# Fitting a nanobody to a guanylate cyclase domain-containing protein

One aspartate stands out on this target, a guanylate cyclase domain-containing protein from the Terrabacteria group of bacteria. It sits in a loop, where the starting nanobody gathers a tyrosine, a tryptophan and a threonine around it, all hydrogen bonded to its side chain or backbone.

The target sequence, which may be one domain of the protein: MTDIEASTALLRHLGDRYGDLLNDVRGIVRQAVVQAGGREVDAHADEFFAVFARSGAAIEATVAVQRTLSERAWPDGLDVRVRAGIHSGRPTLTETGYIGMTVHTVARVCSAGHGGQILVSGETKASIEGSLPAGVRFHSLGEHRLRGLTHGETLFQVMAEGLLADFPPLRTLPAR

The starting nanobody: EVQLVESGGGLVQAGGSLRLSCVASGITVKYNRVAWYRQPPGNERDWVATIGPGIKKYADSVKGRFTVSRDNAKNTLYLQMNSLEPEDTATYYCWDIINDIWGQGTLVTVSS

This is the structural model for those sequences.
């Protein structure tokens, strides 16, 4: 799952040009999802949701997204960035889309990060089991409390060449 | 509370140099994307430059003359303006993209 960092500020500042920016971001995400063999589920406002049969494919797609966004020219040199979250589980598919705790968890993992960051849950890291894409490493960020979840989530940052590595603390609930 | 305070504006002769500062509080400039804009008298704000983690970008009108930088220890951003022209006369603002916060501005006047 991805969303645009500071999308409201960008919309206010760019006005009519924001639509082109949003379409460019969606195009980059869609291409990366297709190239990794994933399936788009939903694109609403600045949010994008896709599913993959393999956690390694989701990581490949999100690394490609972050690299492509960092290389692209943006209006006023604004350097448009997305937050990216990956979670592995078994969502419930209905006639209207995916539902269940898995969908809520990936949304909270995504919103805990910063623009240019890729976060994965402990479930996603465990599901890799030695099939990690070449050049990708995990950096543990420890256990965090996420809004609307009753249990802490162990979160990991995906590290790869060409990605930003140094970020502020995660956007999570305070420790008790 | 997030605040940006510009300073260093003033009167300078054409061909001269000036260094603007943007002192930040409530954010850490190391992680933030900040843009410099300028508003010439009676005109709209124009983009000048953007600085952030791994990025420095400049408007075509200032490339080669202006340089952005940051000092993380002082939590301050700089705009070094060289080879100033009368057309550079404006109020200069810094803008924090993440928090959508503008500074109050600092006036630069370039005389012939």
């Amino acid at each position: 799952m991805t969303d645009i960092e500071a999308s409201t500020a960008l919309l206010r500042h760019l006005g009519d040009r924001y639509g082109d920016l949003l379409n460019d971001v969606r195009g980059i995400v869609r291409q990366a999802v297709v190239q990794a063999g994933g399936r788009e589920v939903d694109a609403h406002a600045d949010e994008f949701f896709a599913v993959f049969a393999r956690s390694g494919a989701a990581i490949e797609a999100t690394v490609a997204v972050q690299r492509t966004l960092s290389e692209r020219a943006w209006p006023d040199g604004l350097d448009v960035r997305v937050r990216a979250g990956i979670h592995s589980g078994r969502p419930t598919l209905t006639e209207t889309g995916y539902i269940g705790m898995t969908v809520h968890t990936v949304a909270r993992v995504c919103s805990a990060g910063h623009g240019g960051q890729i976060l994965v849950s402990g479930e996603t890291k465990a599901s890799i089991e030695g099939s990690l894409p070449a050049g990708v490493r995990f950096h543990s960020l420890g256990e965090h409390r996420l809004r609307g979840l009753t249990h802490g989530e162990t979160l990991f940052q995906v590290m790869a060449e060409g990605l930003l590595a140094d970020f502020p603390p995660l956007r999570t609930l305070p420790a008790r | 509370e997030v605040q940006l305070v510009e300073s260093g504006g003033g009167l300078v002769q054409a061909g001269g140099s000036l260094r603007l500062s943007c002192v930040a509080s409530g954010i850490t400039v190391k992680y933030n994307r900040v843009a410099w804009y300028r508003q010439p008298p009676g005109n709209e704000r124009d983009w000048v430059a953007t600085i952030g983690p791994g990025i420095k970008k400049y408007a075509d009108s200032v490339k080669g003359r202006f340089t952005v930088s940051r000092d993380n220890a002082k939590n301050t951003l700089y705009l070094q303006m060289n080879s100033l022209e009368p057309e550079d006369t404006a109020t200069y603002y810094c803008w924090d993209i993440i928090n959508d916060i503008w500074g109050q501005g600092t006036l630069v006047t370039v005389s012939s």

Residues are numbered sequentially along each chain, not by an antibody scheme. That aspartate is the target's D76, and its nanobody partners are Y37, W47 and T50. The site also takes in a helical stretch around H13 and loop residues from L164 to P168.

Every structure and binding effect here is a computed prediction, and none is an experimental finding. Each round alters the working design, meaning the best nanobody so far, and is compared with it.

## The P168 loop and the H13 helix

Round 1 changes Y to V at position 31, in CDR1, and predicted binding is reduced. The tyrosine lies against the target's D166, F167 and P168, whereas with valine the complex cannot be modelled with confidence. A short, branched side chain probably cannot cover the surface that a ring does. Y31 stays.

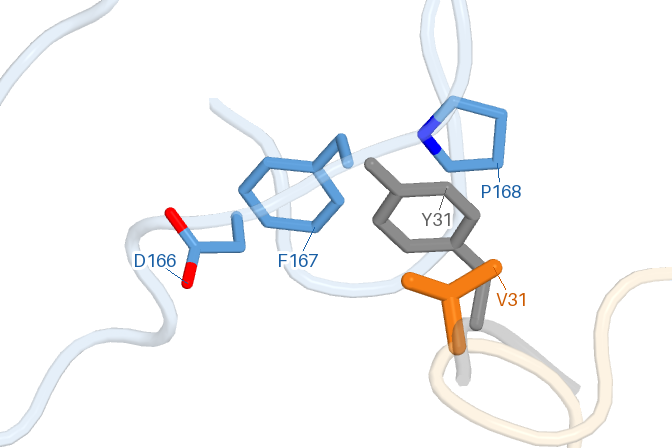
Y to V at position 31 beside the target's D166, F167 and P168, with the old side chain in gray, the new one in orange and target residues in blue. Throughout, dashed lines are the polar contacts of just the one model drawn; the text goes by what most predictions agree on, which may be fewer bonds.

In round 2, W to L at position 95 in CDR3 is expected to reduce affinity. The tryptophan touches both H13 in the target's helix and L78 in its loop, and the leucine variant has no reliable placement. Leucine is also hydrophobic, so the breadth of the indole ring may be what matters. The tryptophan is kept.

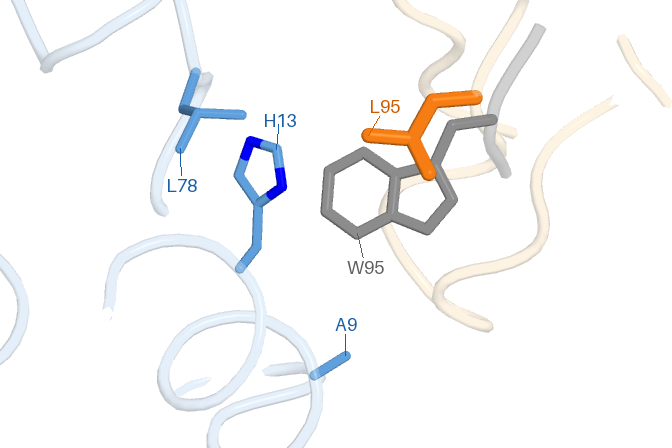
W to L at position 95, with the target's A9, H13 and L78.

## CDR1 and the target's loops

Round 3 swaps R to K at position 33, leaving predicted binding essentially unchanged. Lysine preserves the salt bridge to the target's E5 and the contact with D79, including a backbone hydrogen bond. It gives up the bond to L78's backbone, but also escapes arginine's close approach to the like-charged R81.

Elsewhere, the nanobody's P53 gains contact with the target's L164, while its W102 loses H13. These gains and losses may cancel, and the working design retains R33.

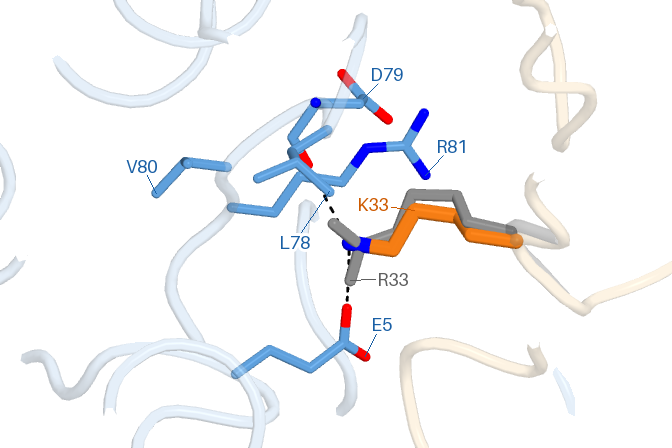
R to K at position 33, among the target's E5, L78, D79, V80 and R81.

With Y to F at position 31 in round 4, predicted binding is about the same. Phenylalanine meets the target's D166, F167 and P168 just as tyrosine does, suggesting that the hydroxyl adds little. The substitution is not adopted here.

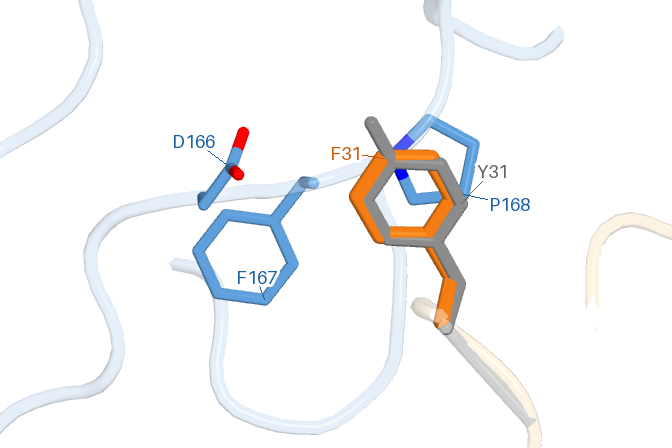
Y to F at position 31, next to the target's D166, F167 and P168.

Round 5 tries Y to G at position 31, which is predicted to weaken binding. Glycine leaves no side chain to rest on the target's D166–P168 stretch, and the docking becomes uncertain. Added backbone flexibility could contribute, but the missing ring would explain both this and the valine result. Tyrosine remains.

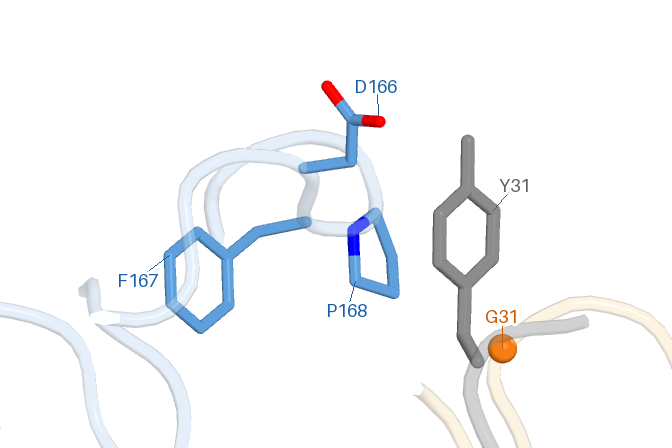
Y to G at position 31, facing the target's D166, F167 and P168.

Round 6, V to I at position 29, makes no appreciable difference to predicted binding. Neither side chain touches the target consistently, so the extra carbon has no evident partner there. V29 stays.

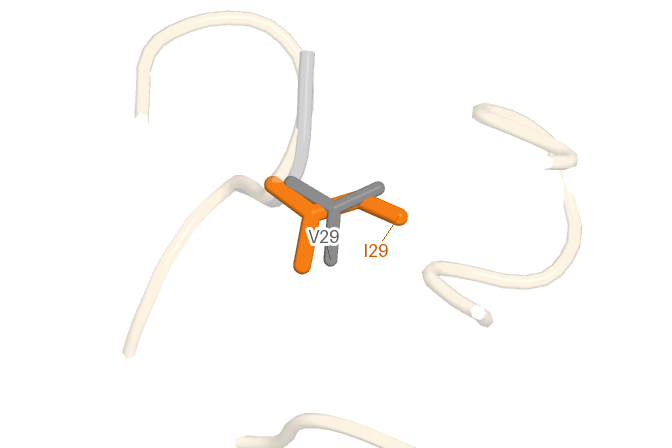
V to I at position 29, with no target residue near enough to be drawn.

After R to F at position 33 in round 7, the nanobody is expected to be a much weaker binder. Phenylalanine can supply neither arginine's salt bridge to the target's E5 nor its side-chain hydrogen bonds, and no dependable binding arrangement emerges. Since lysine is tolerated, this position seems to need a flexible, positively charged donor. R33 is retained.

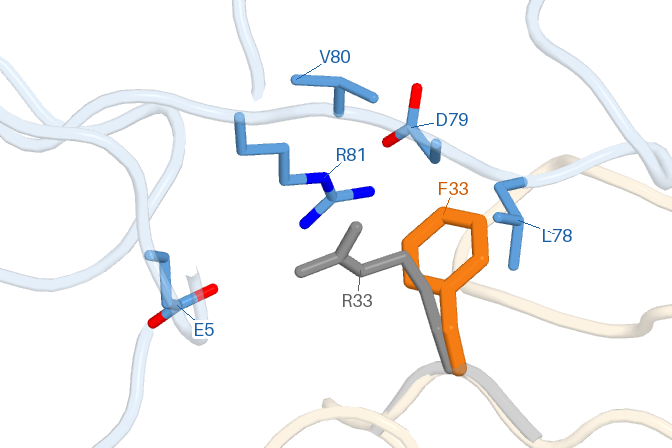
R to F at position 33, with the target's E5, L78, D79, V80 and R81.

## The helix at R12

Round 8 changes D to R at position 100, in CDR3, and is predicted to impair binding. The aspartate sits against the target's A9 and forms a salt bridge with R12. Arginine would put like charges together, a plausible reason why the variant cannot be positioned with confidence. D100 stays.

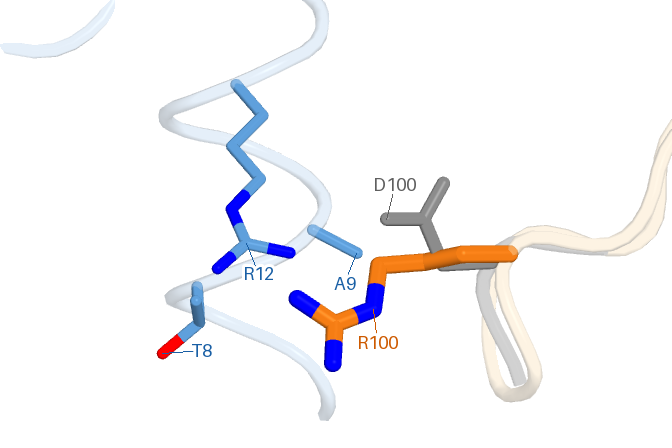
D to R at position 100, near the target's T8, A9 and R12.

## CDR1 and CDR2 around L164

Round 9 combines Y to F at position 31 with P to I at position 53, in CDR2, and predicted binding is improved. F31 keeps the tyrosine's contacts. Proline's backbone hydrogen bonds to the target's R81, and isoleucine holds that bond, adds another to D79 and nestles against L164. The nanobody's R33 loses its bond to L78's backbone.

Unlike proline, isoleucine has a backbone NH to donate, and its hydrophobic side chain suits a leucine neighbor. Phenylalanine alone was neutral, so I53 is the likelier source of the gain, though it is not tested by itself. Both substitutions enter the working design.

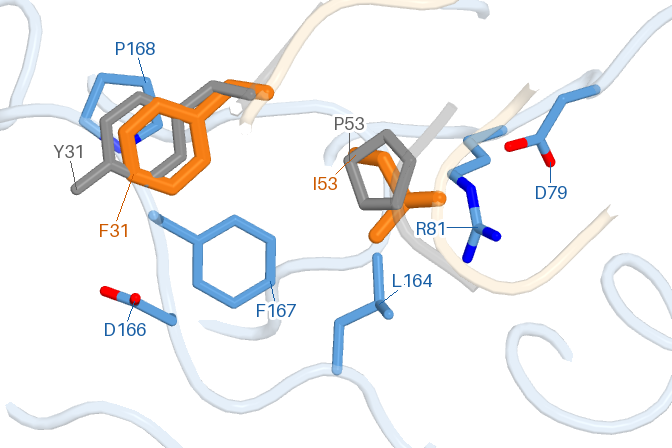
Y to F at position 31 and P to I at position 53, with the target's D79, R81, L164 and D166–P168.

In round 10, N to A at position 32 is expected to enhance affinity. Neither residue makes steady contact with the target, so the contacts do not explain the gain. An effect on the shape of CDR1, between F31 and R33, is one possibility. A32 is carried forward.

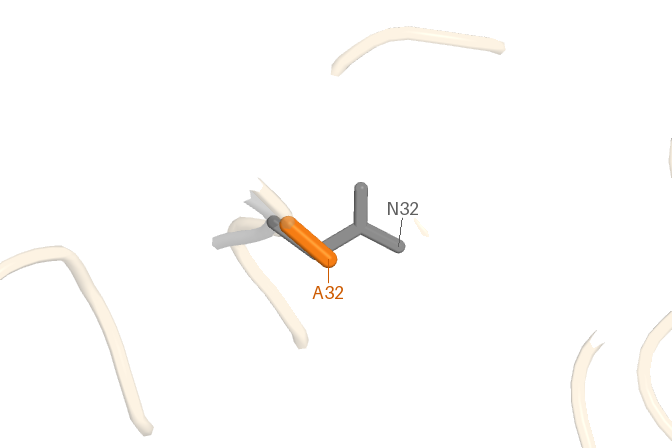
N to A at position 32, with no target residue close enough to show.

Round 11 pairs F to I at position 31 with I to P at position 53, and predicted binding is sharply reduced. I31 still reaches the target's P168 but lets go of D166 and F167. P53 only grazes R81 and L164, without the backbone hydrogen bonds that isoleucine makes. Both patches deteriorate together, so the loss cannot be assigned to either substitution. Neither is kept.

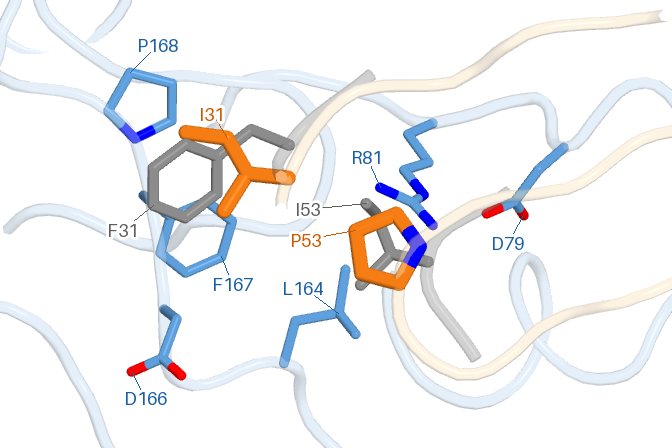
F to I at position 31 and I to P at position 53, beside the target's D79, R81, L164 and D166–P168.

## The CDRs across helix and loops

Round 12 changes I to L at position 97, in CDR3, and is predicted to strengthen binding. Isoleucine leans on the target's L78, while leucine contacts A6 and L10 instead. The nanobody's W95 regains the L78 contact it had in the starting design.

The two isomers differ in where they branch. Leucine's more distant fork appears to reach further hydrophobic surface while leaving L78 to the tryptophan. L97 joins the working design.

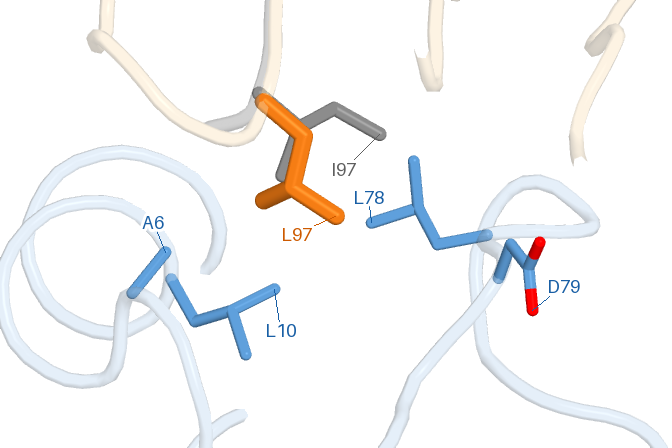
I to L at position 97, with the target's A6, L10, L78 and D79.

F to L at position 31, in round 13, gives what is expected to be a weaker binder. Leucine retains only P168 of the ring's target partners, and the nanobody's neighboring K30 loses its salt bridge to D166. As with valine and isoleucine, hydrophobicity alone seems a poor replacement for a flat aromatic face. F31 stays.

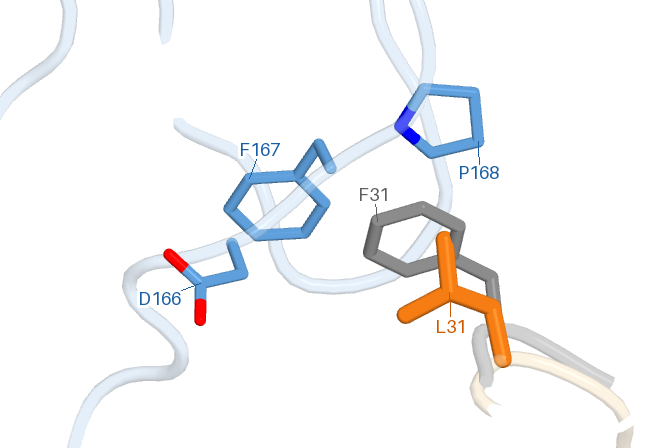
F to L at position 31, alongside the target's D166, F167 and P168.

Round 14 makes I to H at position 55, in CDR2, together with D to Y at position 100, and is predicted to impair binding. Histidine maintains contact with the target's D79 and adds a hydrogen bond to G77's backbone. Tyrosine spreads over A9, R12 and H13 but forfeits the R12 salt bridge, and the nanobody's L97 slips off A6.

The lost charge pair would fit with round 8, although histidine could share the responsibility. The added contacts apparently do not compensate, and both substitutions are dropped.

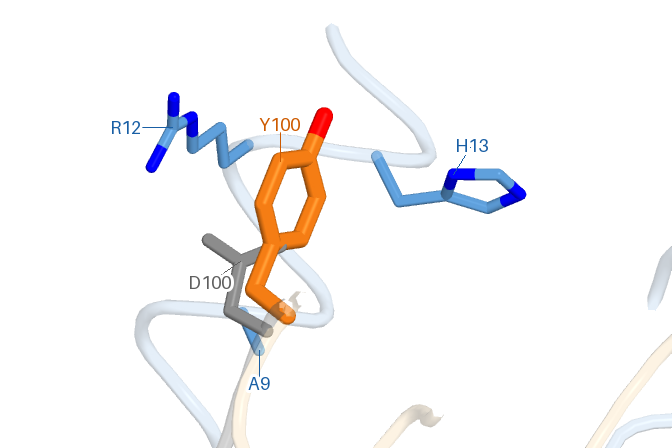
D to Y at position 100, by the target's A9, R12 and H13.

In round 15, I to P at position 53 comes with I to V at position 55, and predicted binding is reduced. Proline keeps the backbone hydrogen bond to the target's R81 but loses the one to D79, along with the L164 contact. Where I55 rests against D79, the shorter valine merely brushes D79 and R81. Either change could be costly, and both isoleucines remain.

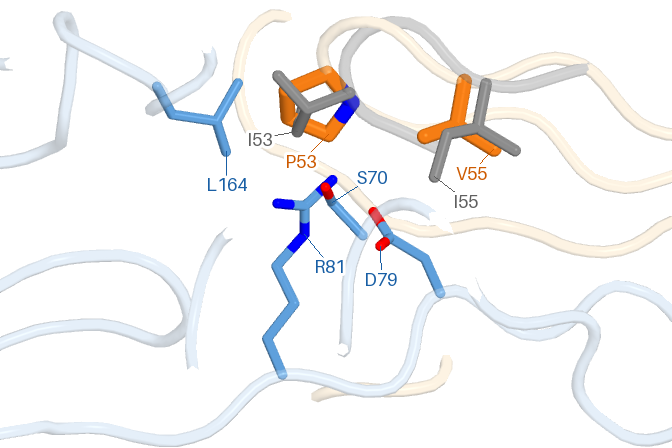
I to P at position 53 and I to V at position 55, with the target's S70, D79, R81 and L164.

## The whole interface

The best design overall is the one from round 12, which carries F31, A32, I53 and L97. It is expected to be a much stronger binder than the starting nanobody, and its interface is modelled with confidence.

The final sequence: EVQLVESGGGLVQAGGSLRLSCVASGITVKFARVAWYRQPPGNERDWVATIGIGIKKYADSVKGRFTVSRDNAKNTLYLQMNSLEPEDTATYYCWDLINDIWGQGTLVTVSS

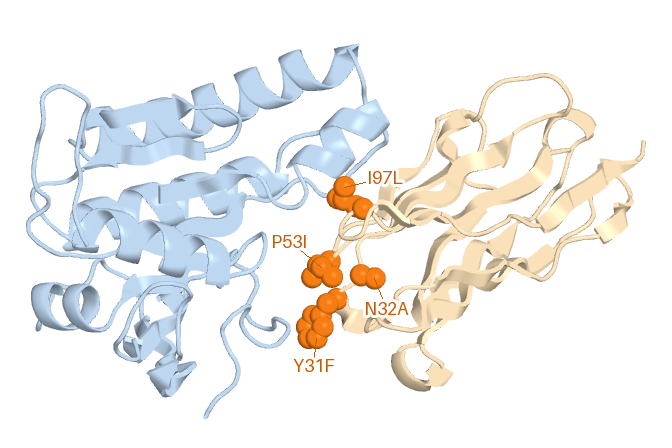
The final complex, with the target in pale blue, the nanobody in pale orange and side chains that differ from the start as orange spheres.

The predictions favor an aromatic ring at nanobody position 31 for the target's D166–P168 loop, and tryptophan at 95 to span H13 and L78. They prefer leucine at 97 for A6 and L10 and, probably, isoleucine at 53 for L164 and hydrogen bonding to D79 and R81. Alanine at 32 is favored for reasons that remain unclear.

They also favor complementary charges: arginine or lysine at 33 facing the target's E5, and aspartate at 100 facing R12. The nanobody's K30 pairs with D166, and Y37, W47 and T50 surround D76, but these positions are never varied, so their preferences are unknown.

The choices to avoid, by these predictions, are glycine or an aliphatic side chain at 31, phenylalanine at 33, leucine at 95 and a positive charge at 100. Proline at 53, histidine or valine at 55 and tyrosine at 100 also deserve caution, though the evidence against them comes only from paired substitutions.